Reading a minibinder interface, residue by residue

A protein surface that mixes oily side chains with polar ones poses a chemical problem: a binder must shield the first kind from water while leaving the second with hydrogen-bond partners. Here that surface is a mostly helical site on a maltose/galactoside acetyltransferase domain-containing protein, and its partner is a 90-residue minibinder.

Target sequence: MTDKVSNSGPANSVEEMTSGAPYAPADAPFEQARRVARQWCISYNQLTAPQQRQAMLTAQLQCSGSVQIESTLQIEYALNCFIGKGSFINHNATIVDVCPIKLGNQVLIGPNCIISSAVGRTQIWPEYYPPEEAGRPVSIGHRVWIGANSTICAGVTIGDNAVIGAGSLVTHDIPANAIAYGVPATVQRKITQKTQ

Starting binder: MSEKERLFEEELAKFGFTEEQKRIIRSLFDAFVEETEKEGIELSPNVMRKSIRVINMAAIMMTNGVVNFEEAMESIMFRLALNQFNERRQ

This is the structural model for those sequences.
């Protein structure tokens, strides 16, 4: 994807950050966006009324129908999450959505999972200027089941119908119809999807 | 009934708000309309609908004690800018 056209310097806006441009997390637009997301998460995690939980999700996230997300939920920006209808995210999910995190329809996410589009840096520049970060999008296909306590790393694509075993660290793409697990996760076998 | 007001009432009916929440939602909506008119901001029906949903969310956050009115309006206007940017890219 080549959506960095005309970017000649660090991002000045959350829109540029979302496109994958390097950005300085300490700059005001990004700090403001994270503060708004934190307030949202605090309020969402206090709600028990299903209709008001749904109102919060529909207003903040990009949901293509009814979705269910258990508390406690933590989302870094809450601007770049796209969730297909019928999907379910269990307790204690952490979502770091610097860049788009897209879940298809009927995705099941077990408890204590981490989905991060943030790419870490391996060098820390001198104290005279803030470090820059960038993100890479995450895509999770339709009818994917992610087992409890799994981590999905930045830039990963998981194909439709894949199953990720509990406790997995997914650092590379997982093809459709695959069962994968481990640290790092590797494809163990293919499954035959029942489609009828 | 104006198009803005029609959309507002349509969204308000969807989620079972309390009477306190409805009063807050109306106050935020009125402030939102006033601010967008003052700044000369024109909104497509799609962006208006999304903004009303954000207003409803902000009212929930106010009744939960998480934000005050000023913080709610800040969040509403922040999200408006993003929704307009995203629509222009569609």
């Amino acid at each position: 994807m080549t959506d960095k056209v005309s970017n000649s310097g660090p991002a000045n806006s959350v829109e540029e950050m979302t496109s994958g441009a390097p950005y300085a997390p300490a700059d005001a637009p990004f700090e403001q966006a994270r503060r708004v997301a934190r307030q949202w998460c605090i309020s969402y995690n206090q709600l028990t009324a299903p209709q008001q939980r749904q109102a919060m999700l529909t207003a903040q996230l990009q949901c293509s129908g009814s979705v269910q997300i258990e508390s406690t939920l933590q989302i870094e920006y809450a601007l770049n999450c796209f969730i297909g209808k019928g999907s379910f995210i269990n307790h204690n999910a952490t979502i770091v959505d610097v860049c788009p995190i897209k879940l298809g329809n009927q995705v099941l996410i077990g408890p204590n999972c981490i989905i991060s589009s943030a790419v870490g840096r391996t060098q820390i520049w001198p104290e005279y200027y803030p470090p820059e970060e960038a993100g890479r999008p995450v895509s999770i296909g339709h009818r994917v089941w992610i087992g409890a306590n799994s981590t999905i790393c930045a830039g990963v694509t998981i194909g439709d119908n894949a199953v990720i075993g509990a406790g997995s660290l997914v650092t590379h793409d997982i093809p459709a119809n695959a069962i994968a697990y481990g640290v790092p996760a590797t494809v163990q076998r293919k499954i035959t999807q029942k489609t009828q | 009934m104006s198009e803005k007001e029609r959309l507002f009432e349509e969204e308000l009916a969807k989620f079972g708000f309390t009477e306190e929440q409805k009063r807050i939602i109306r106050s935020l909506f009125d402030a939102f309309v006033e601010e967008t008119e003052k700044e000369g901001i024109e909104l497509s029906p799609n962006v208006m609908r999304k903004s009303i949903r954000v207003i409803n969310m902000a009212a929930i956050m106010m009744t939960n004690g998480v934000v005050n009115f000023e913080e709610a309006m800040e969040s509403i206007m922040f999200r408006l800018a993003l929704n307009q940017f995203n629509e222009r890219r569609q």

Every structure and binding outcome below is computed, and nothing has been measured. Each round makes substitutions in the working design, the best binder so far, and only an improvement is carried forward.

Problem 1. How does the I60M variant fare against the target, compared with the starting design?

Solution. It is predicted to fare far worse. Ile60, in the binder's third helix, nestles against target Leu47, Gln52 and Met56. With methionine there, the binder cannot be placed reliably. Both side chains are hydrophobic, so the compact, branched shape of isoleucine probably matters. Ile60 stays.

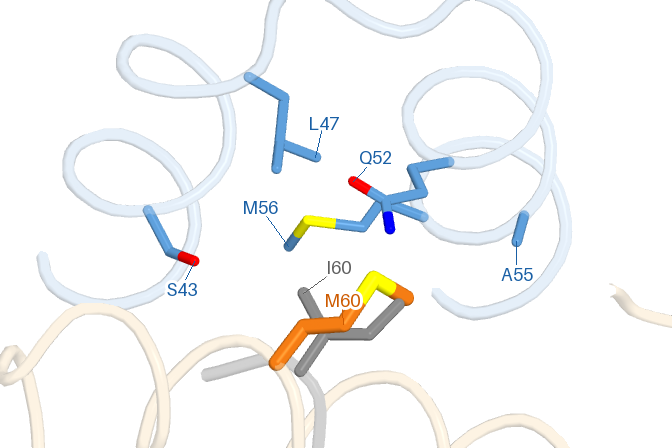
I60M, with the old side chain in gray, the new one in orange, and target Ser43, Leu47, Gln52, Ala55 and Met56 in blue. Each close-up shows one of several predicted models, with close polar atoms joined by dashes; the discussion ignores those that don't recur across predictions.

Problem 2. Briefly, what do V67I and Q90R together do to binding?

Solution. They have little predicted effect, and neither is kept. At binder loop position 67, isoleucine rests on target Gln39 just as valine does. The terminal residue 90 makes no lasting contact in either form. A new hydrogen bond from the binder's Gly16 backbone to target Gln52 brings no evident benefit.

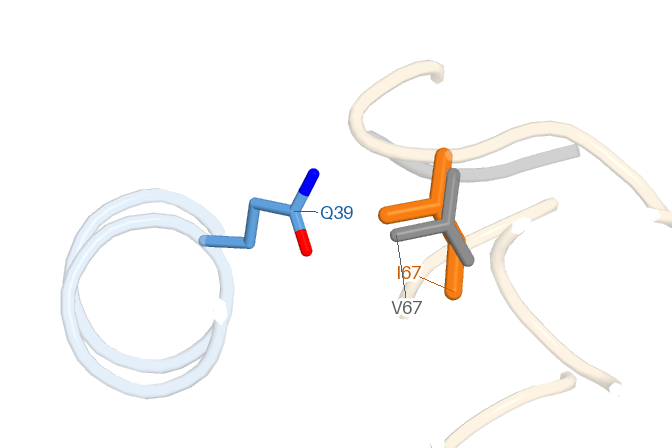
V67I beside target Gln39.

Problem 3. With N64Q, does the binder become less sticky toward the target?

Solution. No, it is predicted to become stickier, and N64Q joins the working design. Asn64, in the third helix, hydrogen-bonds to target Ser43. Glutamine, longer by a methylene group, keeps that bond, reaches the serine's backbone and also packs against the residue. The closer packing may be what helps. Elsewhere, binder Phe15 gains contact with target Gln54, while binder Met61 loses target Trp40.

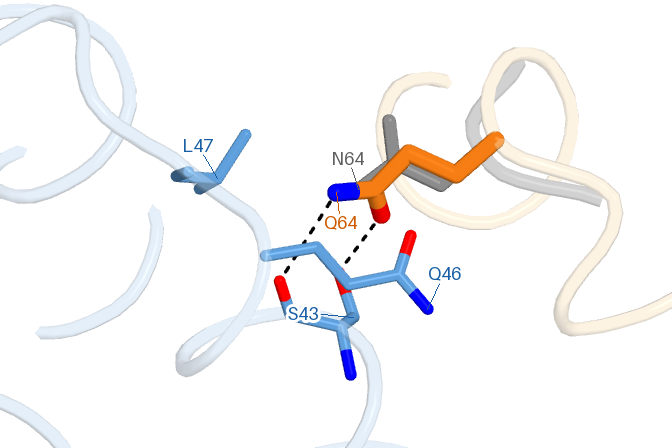
N64Q with target Ser43, Gln46 and Leu47.

Problem 4. Is the pair M57E and V66Y bad news for binding?

Solution. Yes, predicted binding suffers greatly, and both are discarded. Met57 of the third helix lies against target Trp40, Met56 and Ala59, and loop residue Val66 against target Gln39, Ile42 and Ser43. The variant has no dependable bound arrangement. A charge in oily surroundings or a bulky ring in place of valine could be responsible, but this round cannot separate them.

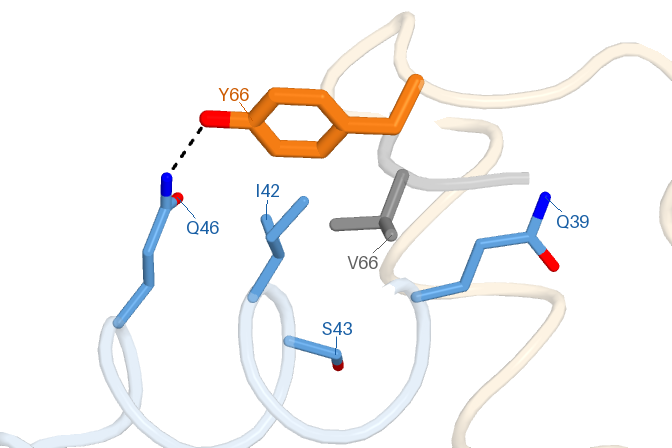
V66Y with target Gln39, Ile42, Ser43 and Gln46.

Problem 5. Would leaving out G16E mean missing a better binder?

Solution. Yes, it is predicted to bind better, and it is kept. Gly16, in a binder loop, only grazes target Gln51 and Gln52. Glutamate supplies a side chain that lies against Gln51. No salt bridge appears, so the gain plausibly comes from added contact surface.

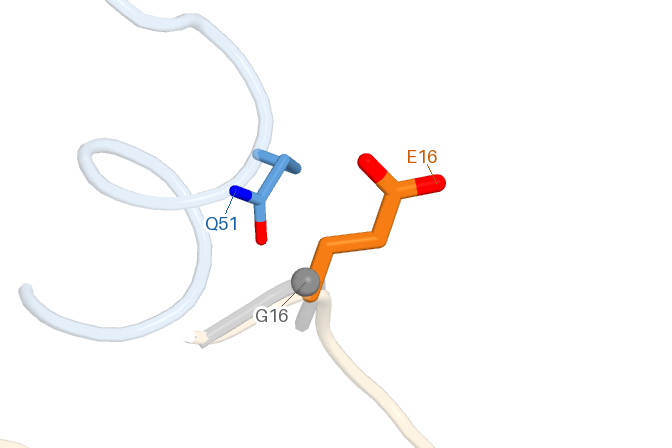
G16E beside target Gln51.

Problem 6. How does a variant with Q21S and R79E compare with the working design?

Solution. It fares far worse in the prediction and is set aside. Gln21, in the binder's second helix, hydrogen-bonds to target Gln52, and Arg79, in the fourth, to target Gln60. The variant's position on the target is uncertain. Serine has less reach and glutamate reverses the charge, so either bond might fail, and neither substitution can be blamed alone.

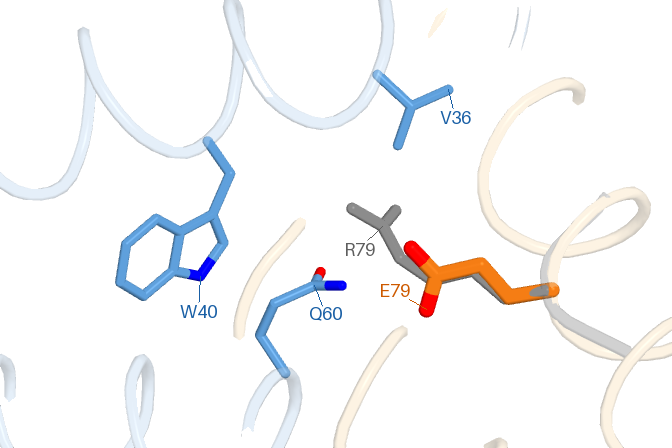
R79E, with the variant laid onto the earlier design's pose, near target Val36, Trp40 and Gln60.

Problem 7. In short, what does M57A do to binding?

Solution. It improves predicted binding and is carried forward. Alanine gives up methionine's packing on target Trp40 and merely brushes Met56 and Ala59. Meanwhile, binder Arg53 gains contact with target Thr58, and binder Arg79 hydrogen-bonds to the backbone of target Ala59. A smaller side chain may let these neighbours settle closer.

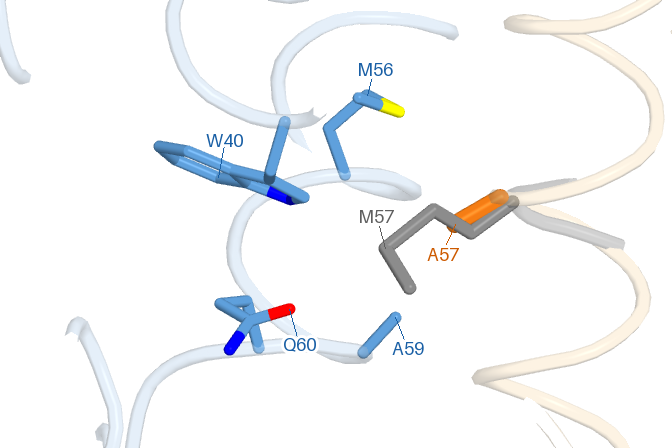
M57A with target Trp40, Met56, Ala59 and Gln60.

Problem 8. Does Q64V make the binder less sticky?

Solution. No, it is expected to be about equally sticky, so Gln64 stays. Valine loses the hydrogen bonds to target Ser43 but still sits against it. This suggests that packing is what counts here, perhaps because such bonds largely replace ones already made with water.

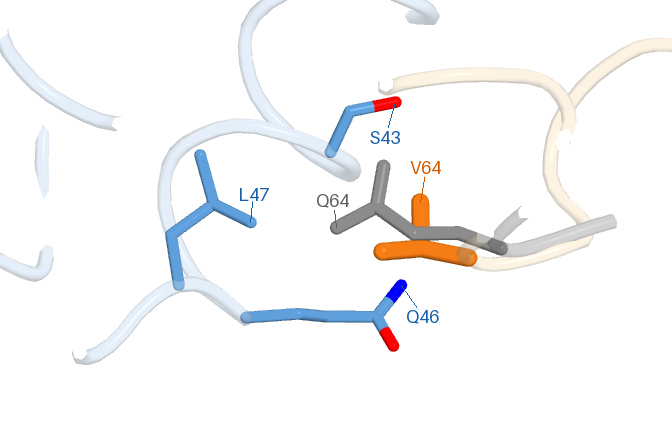
Q64V with target Ser43, Gln46 and Leu47.

Problem 9. Is R53L bad news for binding?

Solution. Yes, modelled binding suffers, and Arg53 remains. At this third-helix position, leucine touches target Thr58 and Ala59 as arginine does, so the local contacts do not explain the result. The cost may be indirect: binder Phe17 parts from target Ala55, and binder Met61 from target Met56.

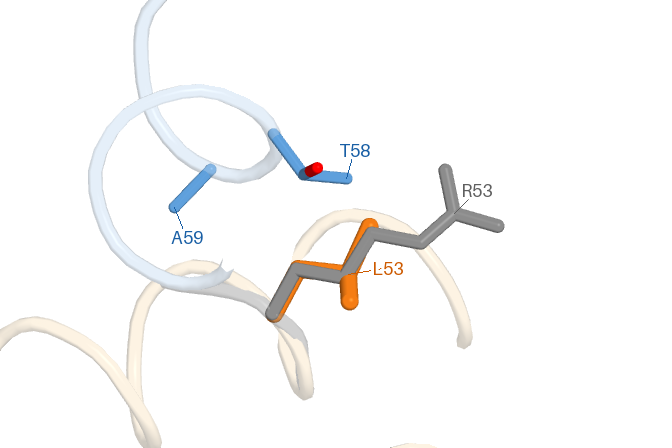
R53L beside target Thr58 and Ala59.

Problem 10. Would passing over F15Y mean missing a better binder?

Solution. No, predicted binding is about the same, and Phe15 stays. Either ring in this binder loop lies on target Gln54 and Ala55. Tyrosine adds a hydrogen bond to target Thr58, but binder Arg53 loses its contact with that threonine, which may make an even trade.

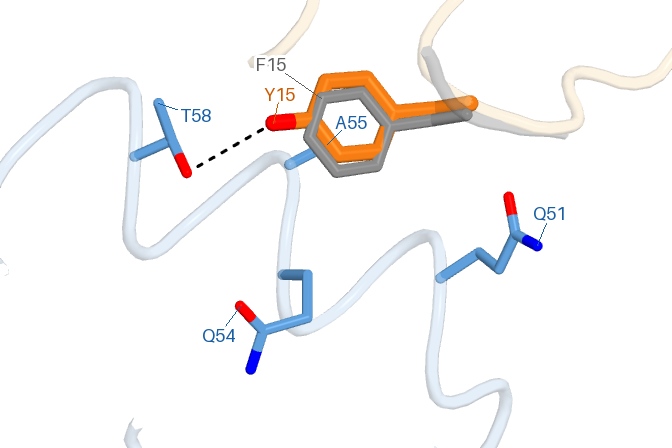
F15Y with target Gln51, Gln54, Ala55 and Thr58.

Problem 11. How does the I60H variant fare relative to the working design?

Solution. It is predicted to fare far worse and is dropped. Where isoleucine fits against target Leu47, Gln52 and Met56, histidine yields no trustworthy complex. Its flat, polar ring probably suits neither the shape nor the oily character of this patch.

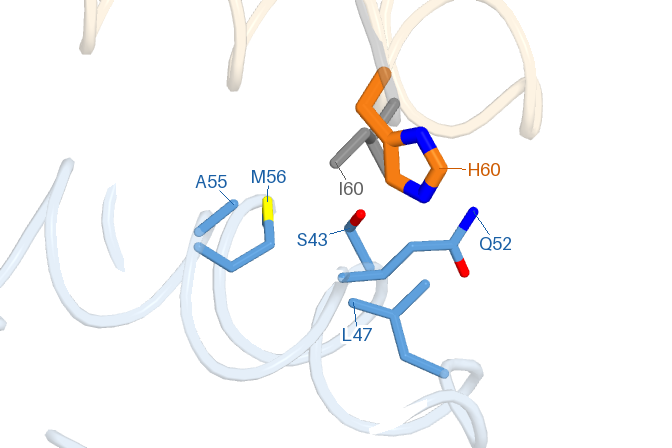
I60H with target Ser43, Leu47, Gln52, Ala55 and Met56.

Problem 12. Briefly, how do F15Y and R79K together affect binding?

Solution. Computed binding hardly changes, and neither is adopted. Tyr15 keeps the ring's contacts, again bonds to target Thr58, and also touches Gln51. Binder Lys79 still leans on target Leu79 but lacks arginine's hydrogen bonds to target Gln60 and the Ala59 backbone. Binder Phe17 also loses target Ala55. The arginine's bonds appear dispensable, at least alongside Tyr15.

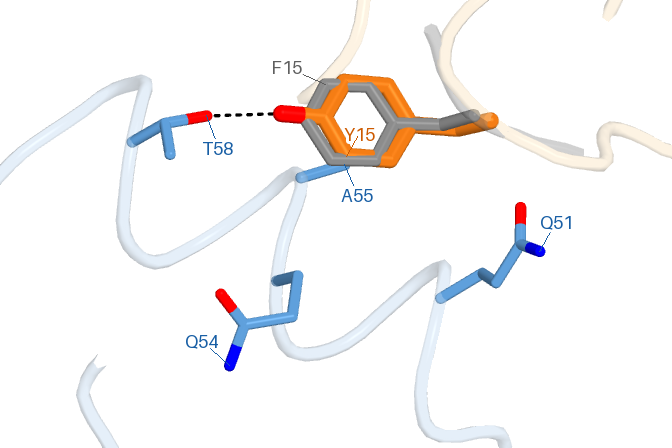
F15Y in the paired variant, with target Gln51, Gln54, Ala55 and Thr58.

Problem 13. With F17R, does the binder become less sticky?

Solution. Yes, it is predicted to be less sticky, so Phe17 is retained. This loop residue covers target Ala55, whereas arginine finds no stable partner, and binder Phe15 slips away from target Gln54. An aromatic ring likely suits alanine's methyl group better than a flexible, charged chain does, and it may also steady the loop.

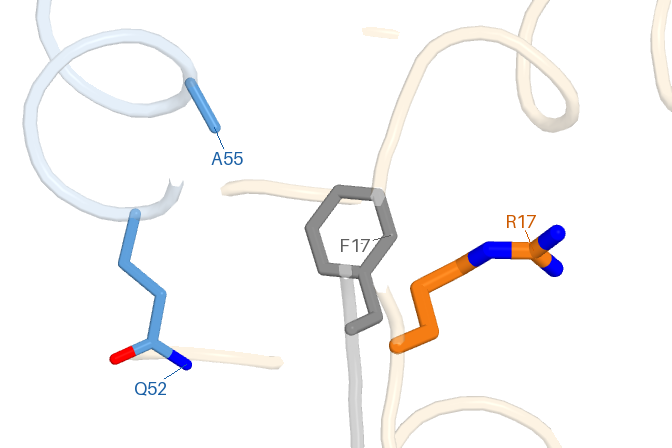
F17R beside target Gln52 and Ala55.

Problem 14. Is V54Q bad news for binding?

Solution. No, the prediction is neutral, and Val54 stays. This third-helix valine scarcely reaches target Ala59, while glutamine presses against it and hydrogen-bonds to its backbone. Binder Arg79 loses its own bond to that backbone, so one donor seems simply to replace another.

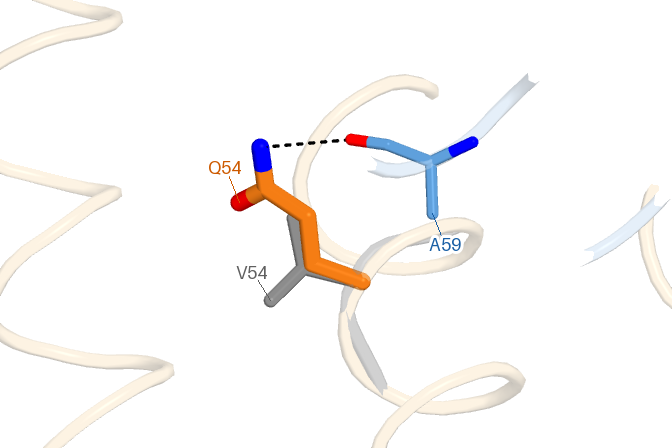
V54Q beside target Ala59.

Problem 15. Would leaving out I60S mean missing a better binder?

Solution. No, predicted binding declines steeply, and it is left out. Serine only skims target Leu47 and Met56 and loses Gln52. Binder Phe15, Glu16 and Phe17 also let go of target Gln54, Gln51 and Ala55, respectively. A new hydrogen bond from binder Gln64 to target Gln46 does not compensate. Isoleucine's nonpolar bulk appears to help seat the loop as well.

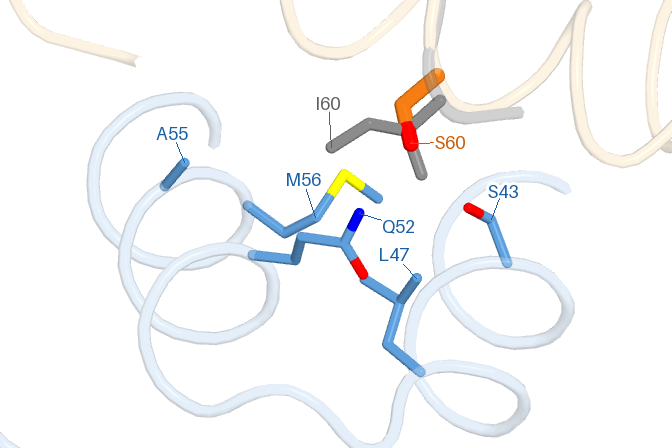
I60S with target Ser43, Leu47, Gln52, Ala55 and Met56.

Problem 16. How does the I60T variant compare with the working design?

Solution. It is modelled as far worse, and Ile60 stays. Threonine keeps contact with target Met56 but not with Leu47 or Gln52. Binder Phe15 loses target Gln54, binder Phe17 loses target Ala55, and binder Gln21 no longer bonds to target Gln52. Threonine branches like isoleucine but is shorter and polar, so branching alone seems insufficient.

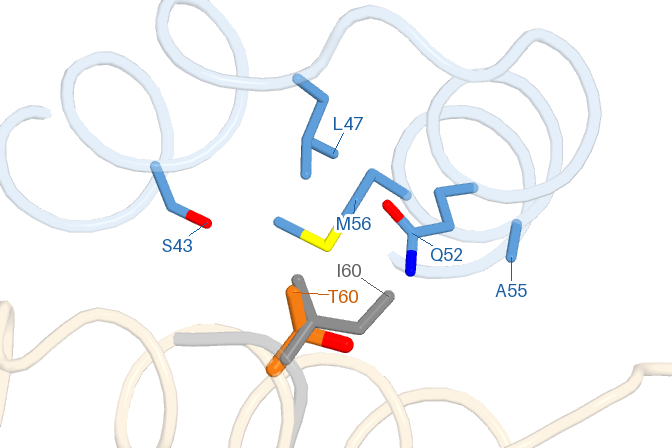
I60T with target Ser43, Leu47, Gln52, Ala55 and Met56.

Problem 17. In short, what do F85R and N86R together do to binding?

Solution. They improve predicted binding, and both are kept. In the binder's fourth helix, Arg85 lies against target Glu15 as phenylalanine does. Asn86 has no regular partner, but Arg86 packs against that glutamate, forms a salt bridge with it, and hydrogen-bonds to target Asn80 and the Leu79 backbone. Long, positive side chains plausibly suit this acidic spot. The new contacts belong to Arg86, although neither substitution is tested alone.

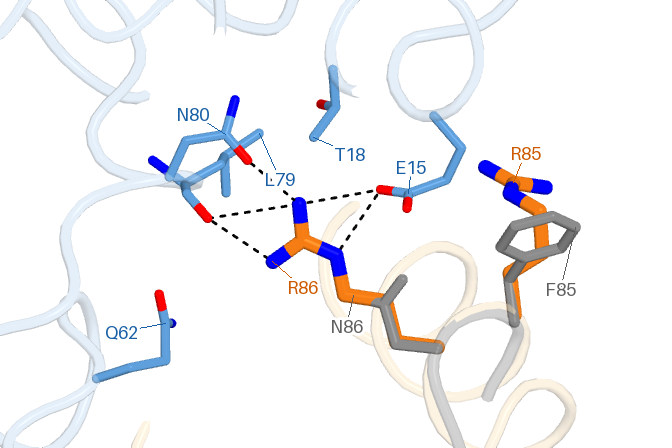
N86R and F85R with target Glu15, Thr18, Gln62, Leu79 and Asn80.

The best design overall carries G16E, M57A, N64Q, F85R and N86R. It is predicted to bind far better than the start, and its interface is modelled with confidence.

Final binder: MSEKERLFEEELAKFEFTEEQKRIIRSLFDAFVEETEKEGIELSPNVMRKSIRVINAAAIMMTQGVVNFEEAMESIMFRLALNQRRERRQ

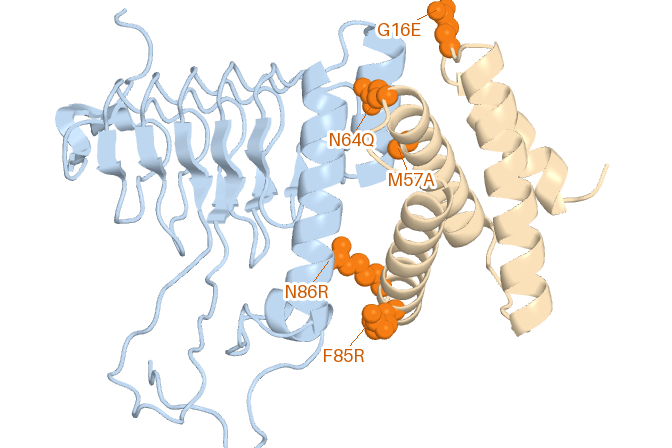
The whole final complex, with the target in pale blue, the binder in pale orange, and side chains that differ from the start as orange spheres.

What, then, does this target want? Above all, the predictions favor isoleucine at binder position 60, against target Leu47, Gln52 and Met56. They favor an aromatic ring at binder position 17, over target Ala55, with glutamate at 16 and either phenylalanine or tyrosine at 15. Along the third helix, they prefer arginine to leucine at 53, a small alanine to methionine at 57, and a side chain at 64 that packs against target Ser43, whether glutamine or valine. Near target Glu15, they favor the arginine pair at 85 and 86.

Other contacts complete the modelled interface. Binder Met61, Val66 and Val67 gather around target Gln39, Phe78 covers target Gln32 and Ala33, and Leu82 meets target Val14 and Leu79, while binder Gln21 and Arg79 supply hydrogen bonds. How much each contributes remains open.

The predictions argue against methionine, histidine, serine or threonine at binder position 60, arginine at 17, and the pairs M57E with V66Y and Q21S with R79E. They also give little reward to a new hydrogen bond that displaces an existing contact, so each substitution is best judged by what happens across the whole interface.